# Variants of a minibinder against uroporphyrin-III C-methyltransferase

Target, bacterial uroporphyrin-III C-methyltransferase: MNQELANNRIHNKIAICRVYEIPTYKEGIWVLVDRLWPRGIKKDDLIIDLWLKEIAPSTSLRKWFNHDPAKWFDFAQRYMKELQGKQALIESILEKANHSPITLLYAAKDTQHNHALVLQAVLQSWPKFPKFNG

Starting binder: DSEAIFELFFIFGYLAEMEENEEISEETRREVKEALEFMRELAEKYPSEEFQKIVRKKLAKFLQ

A model of the two together, with the target as the first chain:
Amino acid sequence: MNQELANNRIHNKIAICRVYEIPTYKEGIWVLVDRLWPRGIKKDDLIIDLWLKEIAPSTSLRKWFNHDPAKWFDFAQRYMKELQGKQALIESILEKANHSPITLLYAAKDTQHNHALVLQAVLQSWPKFPKFNG
Amino acid sequence: DSEAIFELFFIFGYLAEMEENEEISEETRREVKEALEFMRELAEKYPSEEFQKIVRKKLAKFLQ
Repeated sequence: MNQELANNRIHNKIAICRVYEIPTYKEGIWVLVDRLWPRGIKKDDLIIDLWLKEIAPSTSLRKWFNHDPAKWFDFAQRYMKELQGKQALIESILEKANHSPITLLYAAKDTQHNHALVLQAVLQSWPKFPKFNG
Repeated sequence: DSEAIFELFFIFGYLAEMEENEEISEETRREVKEALEFMRELAEKYPSEEFQKIVRKKLAKFLQ
């Protein structure tokens, strides 16, 4: 079915939300995309549909980035390269949502320079993925 | 906005690949380096939504 293609393929609402600033009402599926469980949050206090540790940036990439805004775009490029090998994980999120809204949960303090923003962009554009010629 | 962020990632990646291209002129390489530094500086200072507007206007010659 191709007439609904542009309207339906991108109809999943992809939001990000810091786990320490969670809204009262859950809409759609909540996916935790950090490697570690957030400090100070009991598992009974946070209802999520999926904890997908394997989609988080590699430990070495995270340590190299070290929350440095000057490295933000370089970080995004490296993380997207890691995500190129994780098509199955990306598709599992989209399949679980089944056109429902998706909220990516993260713990990082910097709300403007974090991996959830990169992943949001990748999911929103999926299956289109940035191609870097060179 | 995720679409805006996606385009910024694409632009930065394109410029970064161009900087490594051995066939570009020294003048072009200098301009690409300046554009990359401009984007890094803005990443420190501005919300990403306004970022796209500034980048598109400033770097129009590299976007088409």

All structures and mutational effects described here came from computation, not from experiment.

(1) p.Ser2Ala + p.Ile5Ala + p.Gly13Ser: a worse predicted binder than the start. On binder helix 1, Ser2 had rested against target Gln120, while Ile5 grazed target Leu117 and Gly13 grazed target Gln77 and Phe132. The variant could not be placed reliably, and no single mutation could be blamed.

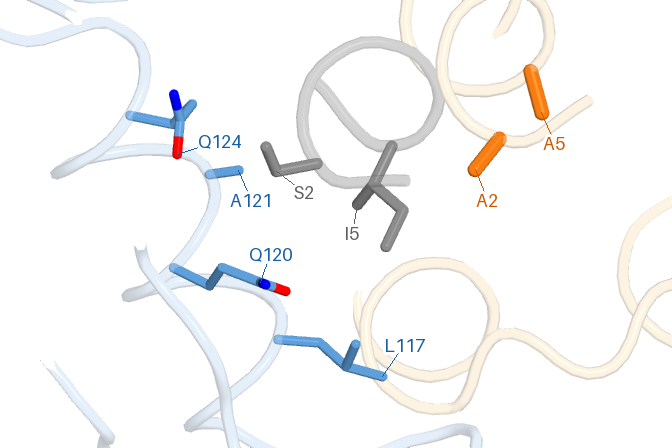
p.Ser2Ala + p.Ile5Ala overlaid on the earlier pose near target Leu117 and Gln120, with old side chains gray, new ones orange and target residues blue. The close-ups each come from a single predicted structure, whose polar contacts are dashed; a bond that most other predictions lack is treated as absent in the text.

(2) The binder with p.Phe10Gln was predicted to underperform the running best, still the start. Its helix 1 phenylalanine had only brushed target Phe132. A polar amide may have forfeited that small aromatic contact, but no dependable model showed where the glutamine lay.

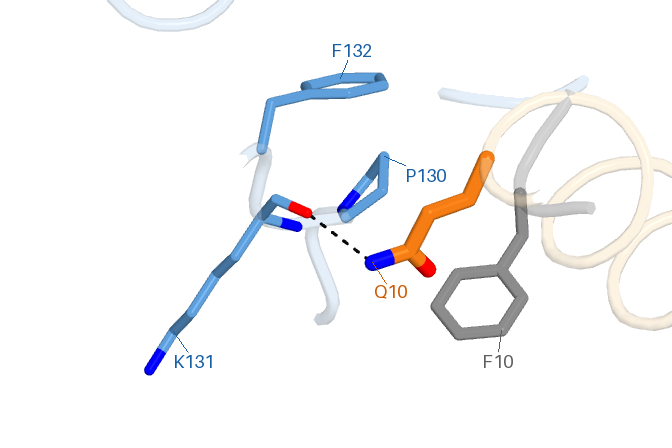
p.Phe10Gln beside target Pro130, Lys131 and Phe132.

(3) Where p.Phe6Trp + p.Arg40Glu was made, predicted affinity slipped. Binder Phe6 had packed against target Ala121, Ser125 and Pro130, and Arg40, on binder helix 2, had formed a salt bridge with target Asp74. The new arrangement was uncertain; either crowding by the indole or repulsion between the carboxylates could have been responsible.

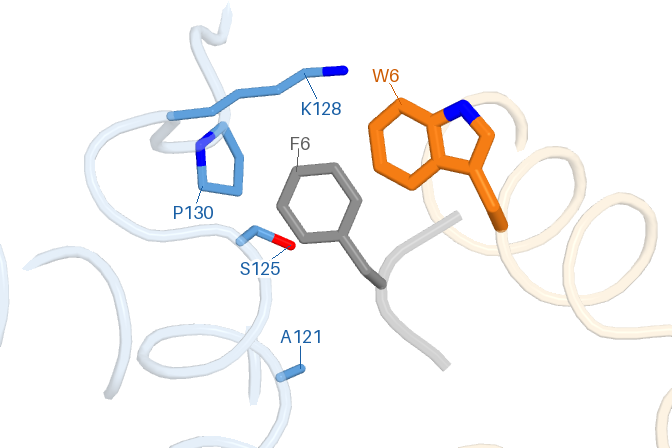
p.Phe6Trp overlaid on the earlier pose near target Ala121, Ser125 and Pro130.

(4) The p.Ser2Leu variant was expected to bind less avidly than the running best. The serine, near the binder's amino terminus, had touched target Gln120. Although the leucine's contacts were unresolved, the loss suggested that a larger, nonpolar group suited this polar neighbor poorly.

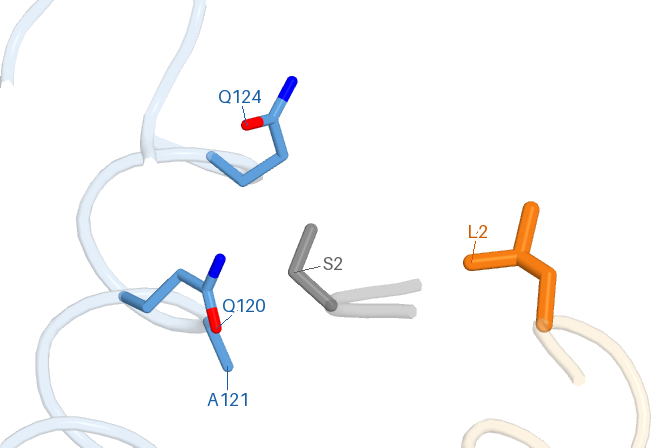
p.Ser2Leu overlaid on the earlier pose near target Gln120, Ala121 and Gln124.

(5) p.Ser48Asp: a worse binder by prediction. Ser48, on binder helix 3, had made only glancing contact with target Gln112, and the charged variant had no trustworthy placement. So slight a contact did not explain the loss.

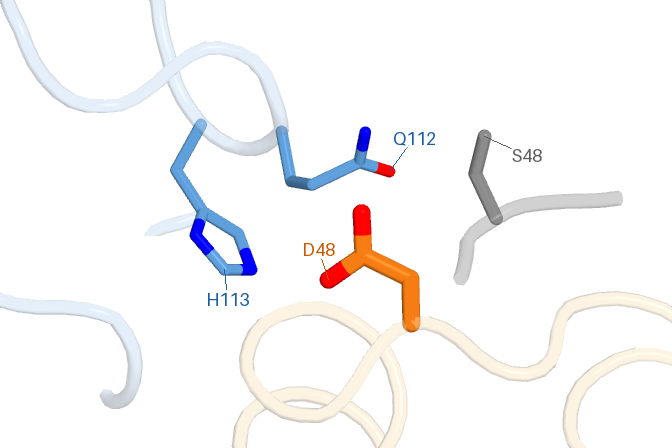
p.Ser48Asp overlaid on the earlier pose near target Gln112 and His113.

(6) The binder with p.Ile5Tyr + p.Phe6Trp underperformed the running best in the calculations. Binder Ile5 had skimmed target Leu117, and binder Phe6 had lain against target Ala121, Ser125 and Pro130. Enlarging both neighbors may have kept helix 1 from seating, though the resulting geometry was unclear.

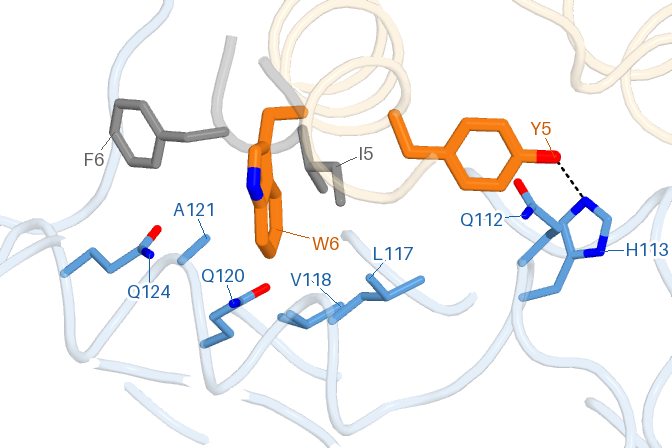
p.Ile5Tyr + p.Phe6Trp beside target Leu117, Gln120 and Ala121.

(7) With p.Phe6Tyr + p.Phe12Ile + p.Gly13Thr, computed affinity fell. Binder Phe12 had covered target Phe73, Asp74 and Gln77, a surface that isoleucine might not span. The design also added a hydroxyl to the ring that had met target Ala121, and put two β-branched residues, generally modest helix formers, side by side. No reliable complex distinguished these possible causes.

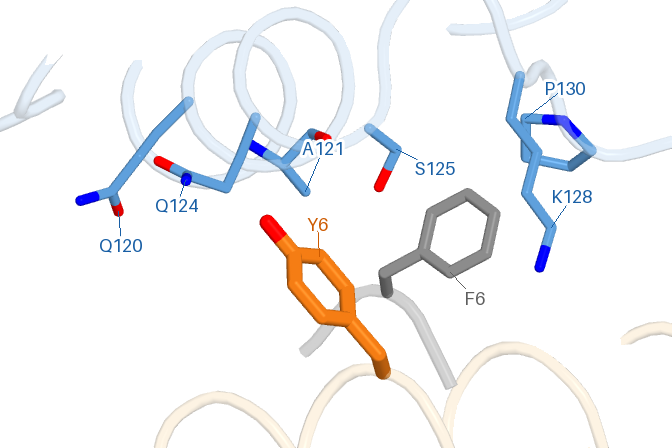
p.Phe6Tyr overlaid on the earlier pose near target Ala121, Ser125 and Pro130.

(8) The p.Met39Leu + p.Arg40His variant was predicted to bind less avidly than the running best. On binder helix 2, Met39 had leaned on target Phe73 while Arg40 paired with target Asp74. Histidine, shorter and mostly neutral, probably could not sustain the salt bridge, but the new contacts were undetermined and the leucine may also have contributed.

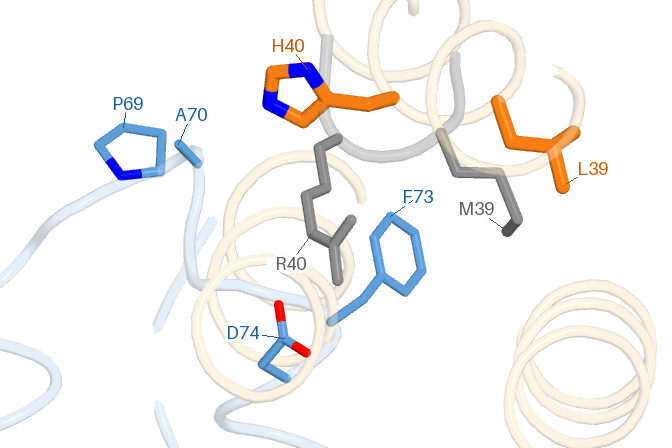
p.Met39Leu + p.Arg40His overlaid on the earlier pose near target Phe73 and Asp74.

(9) p.Leu8Arg + p.Glu44Leu: a weaker predicted binder. Binder Leu8 had pressed on target Phe73, and binder Glu44 had met target Pro69 and Ala70, close to the like charge of target Asp68. Any relief of that repulsion may have been outweighed by putting arginine into a nonpolar contact, although no firm structure emerged.

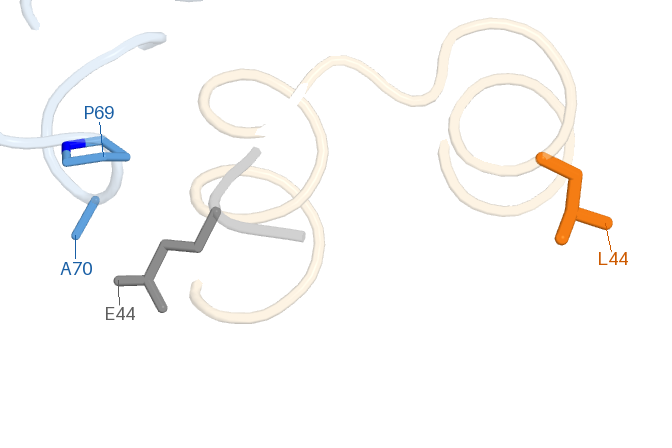
p.Glu44Leu overlaid on the earlier pose near target Pro69 and Ala70.

(10) The binder with p.Ser2Ala + p.Phe10Tyr + p.Glu17Pro was computed to underperform the running best, which remained the start. Binder Ser2 had met target Gln120, binder Phe10 had grazed target Phe132, and binder Glu17 had lain against target Phe132 and Asn133. Proline lacks a backbone amide hydrogen and may have distorted helix 1, but its effect was not isolated and the binding mode was uncertain.

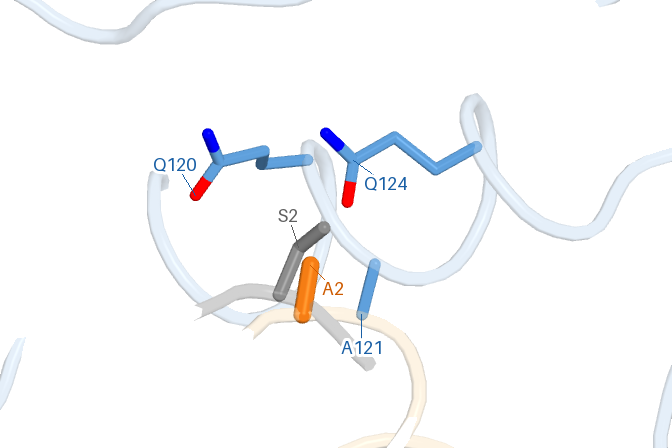
p.Ser2Ala beside target Gln120, Ala121 and Gln124.

(11) Where p.Ile5Arg was made, predicted affinity climbed. Isoleucine had scarcely reached target Leu117, whereas arginine packed against it and hydrogen-bonded to target Gln120. The long side chain apparently suited this mixed surface, offering methylene groups to the leucine and a polar tip to the amide. This design became the running best.

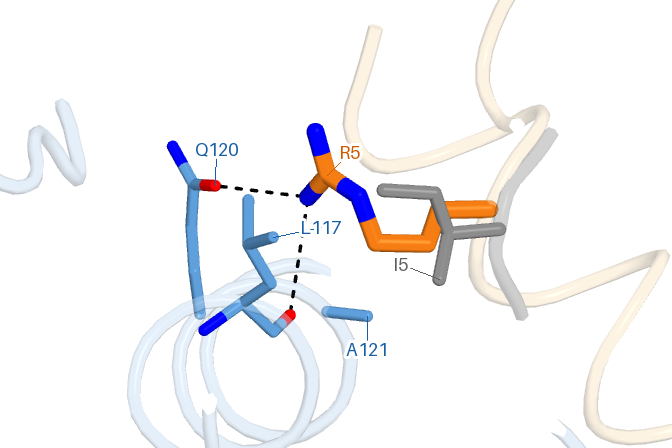
p.Ile5Arg beside target Leu117, Gln120 and Ala121.

(12) The p.Phe10Gln + p.Ala16Lys variant was expected to bind more avidly than the running best. Binder Phe10 had by now settled against target Pro130, and glutamine kept that contact. Binder Ala16 had brushed target Gln77; lysine instead lightly touched target Asp74, perhaps adding electrostatic attraction. Target Gln77 also gained a backbone hydrogen bond with binder Phe9 and packing from binder Phe12. Both mutations were carried forward. Since p.Phe10Gln alone had lost in design 2, the lysine or the Arg5 background plausibly made the difference.

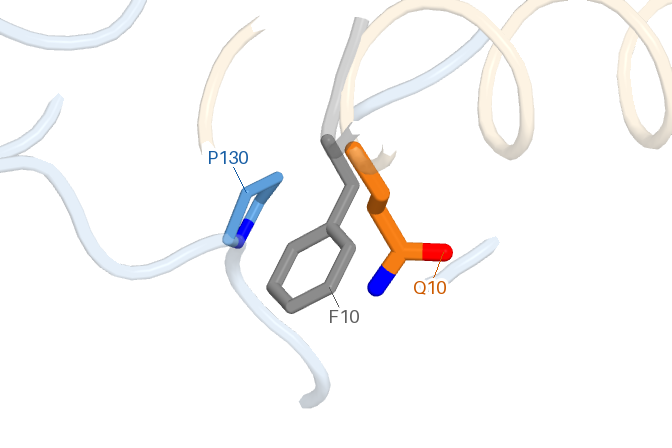
p.Phe10Gln beside target Pro130.

(13) p.Gly13His + p.Arg40Asp: a far worse predicted binder. Binder Gly13 had just reached target Gln77 and Phe132, where an imidazole may have lacked room, and aspartate replaced the positive partner of target Asp74 with a like charge. No credible complex was obtained, and either change could have dominated.

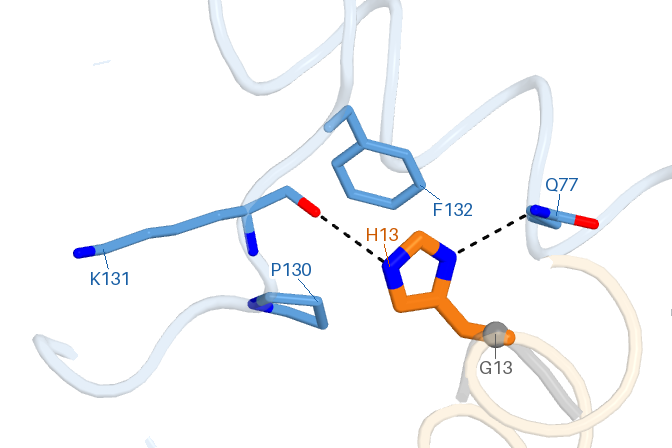
p.Gly13His beside target Gln77, Pro130 and Phe132.

(14) The binder with p.Lys16Asp was predicted to fall far short of the running best. The lysine had made only marginal contact with target Asp74, yet reversing its charge left the binder without a well-defined placement. Repulsion, which needs no close packing, was a reasonable explanation.

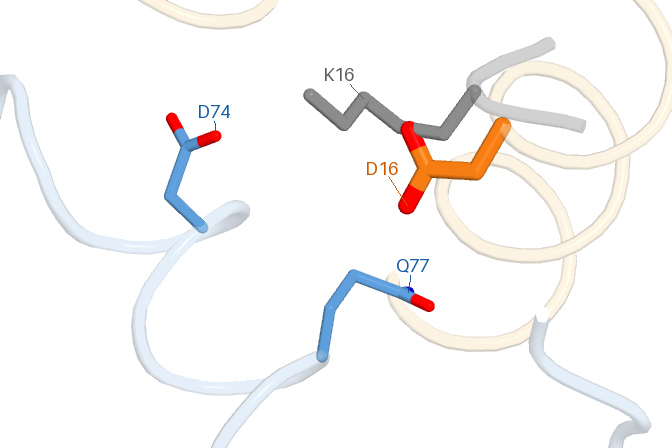
p.Lys16Asp overlaid on the earlier pose near target Asp74 and Gln77.

(15) With p.Glu17Ile + p.Glu20Tyr, modelled affinity dropped sharply. Binder Glu17 had rested on target Asn133, which binder Glu20 only skimmed. Less polar residues may have suited this target loop poorly, but the new contacts were unknown and the old ones hardly accounted for so large a loss.

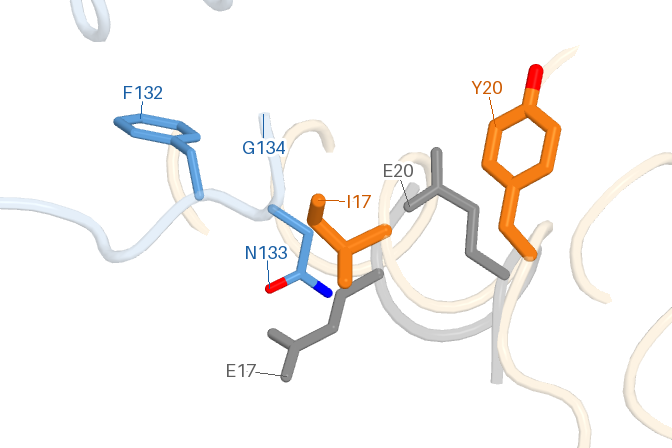
p.Glu17Ile + p.Glu20Tyr overlaid on the earlier pose near target Phe132 and Asn133.

(16) The p.Phe9Tyr + p.Phe12Ser variant was expected to bind far less avidly than the running best. Binder Phe9 had nestled among target Trp72, Phe73, Ala76, Met80, Val118 and Ala121, while binder Phe12 covered target Phe73, Asp74 and Gln77. The variant could not be positioned with confidence. Burying a hydroxyl in the nonpolar pocket, removing the neighboring ring, or both, probably undermined the core.

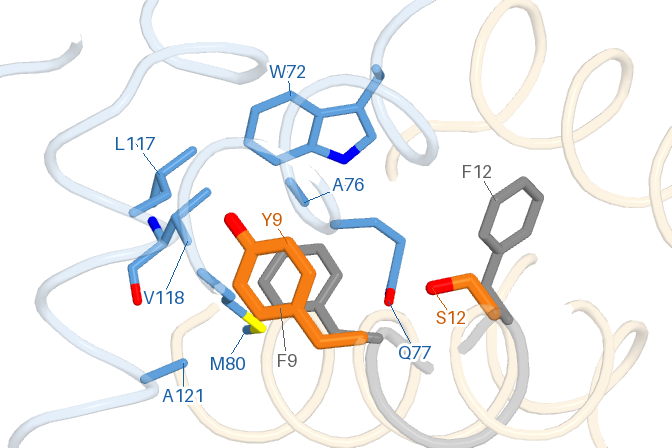
p.Phe9Tyr + p.Phe12Ser overlaid on the earlier pose near target Trp72, Gln77, Met80 and Val118.

(17) p.Phe6Met + p.Glu17Thr + p.Phe51Gln: a far better predicted binder. Binder Met6 kept the ring's contacts with target Ala121 and Pro130, gave up target Ser125, and reached target Met80 and Val122. Binder Thr17 loosened the contact with target Asn133, and binder Gln51 grazed target Phe73, whereas Phe51 in the running best had held no stable contact. Binder Arg5 gained a hydrogen bond to the backbone of target Leu117, and binder Phe9 lost its packing with target Ala121. Flexible methionine may have fitted the nonpolar surface better than a rigid ring, but no design separated the three mutations. All were retained.

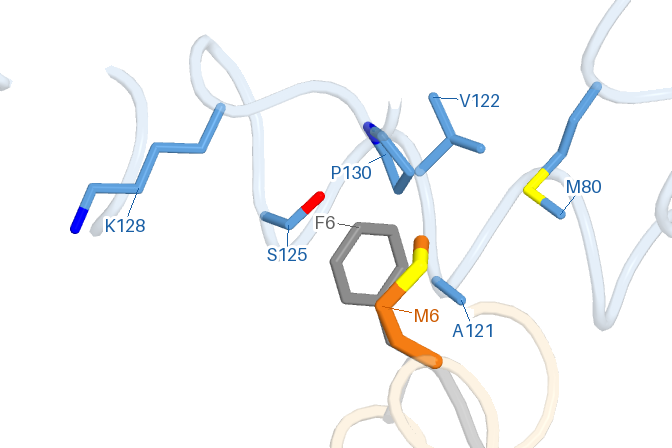
p.Phe6Met beside target Met80, Ala121, Val122 and Pro130.

Design 17 was the best overall and was predicted to bind far better than the start. It carried p.Ile5Arg + p.Phe6Met + p.Phe10Gln + p.Ala16Lys + p.Glu17Thr + p.Phe51Gln.

Final binder: DSEARMELFQIFGYLKTMEENEEISEETRREVKEALEFMRELAEKYPSEEQQKIVRKKLAKFLQ

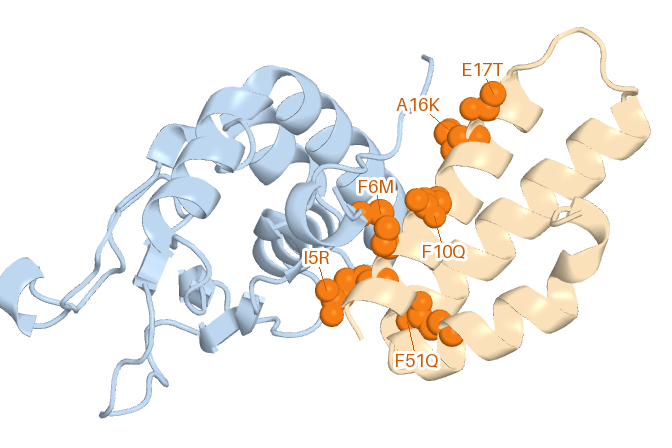
The final complex, with the target pale blue, the binder pale orange and side chains that differ from the start as orange spheres.

The predictions favored a nonpolar core with polar partners at its rim. Binder Phe9 occupied the pocket lined by target Trp72, Ala76, Met80 and Val118, with a flexible Met6 alongside, while binder Leu8, Phe12, Met39 and Ala43 surrounded target Phe73. At the rim, the preferred binder residues were a small Ser2, a long, hydrogen-bonding Arg5 facing target Leu117 and Gln120, and positive Lys16 and Arg40 near target Asp74.

Single mutations argued against leucine at binder position 2, aspartate at 48 and especially aspartate at 16, while glutamine at 10 lost alone and won only in company. Combined mutations argued less directly against larger aromatics at binder position 6, side chains at 13, proline in helix 1, and replacement of Leu8, Phe9, Phe12 or Arg40.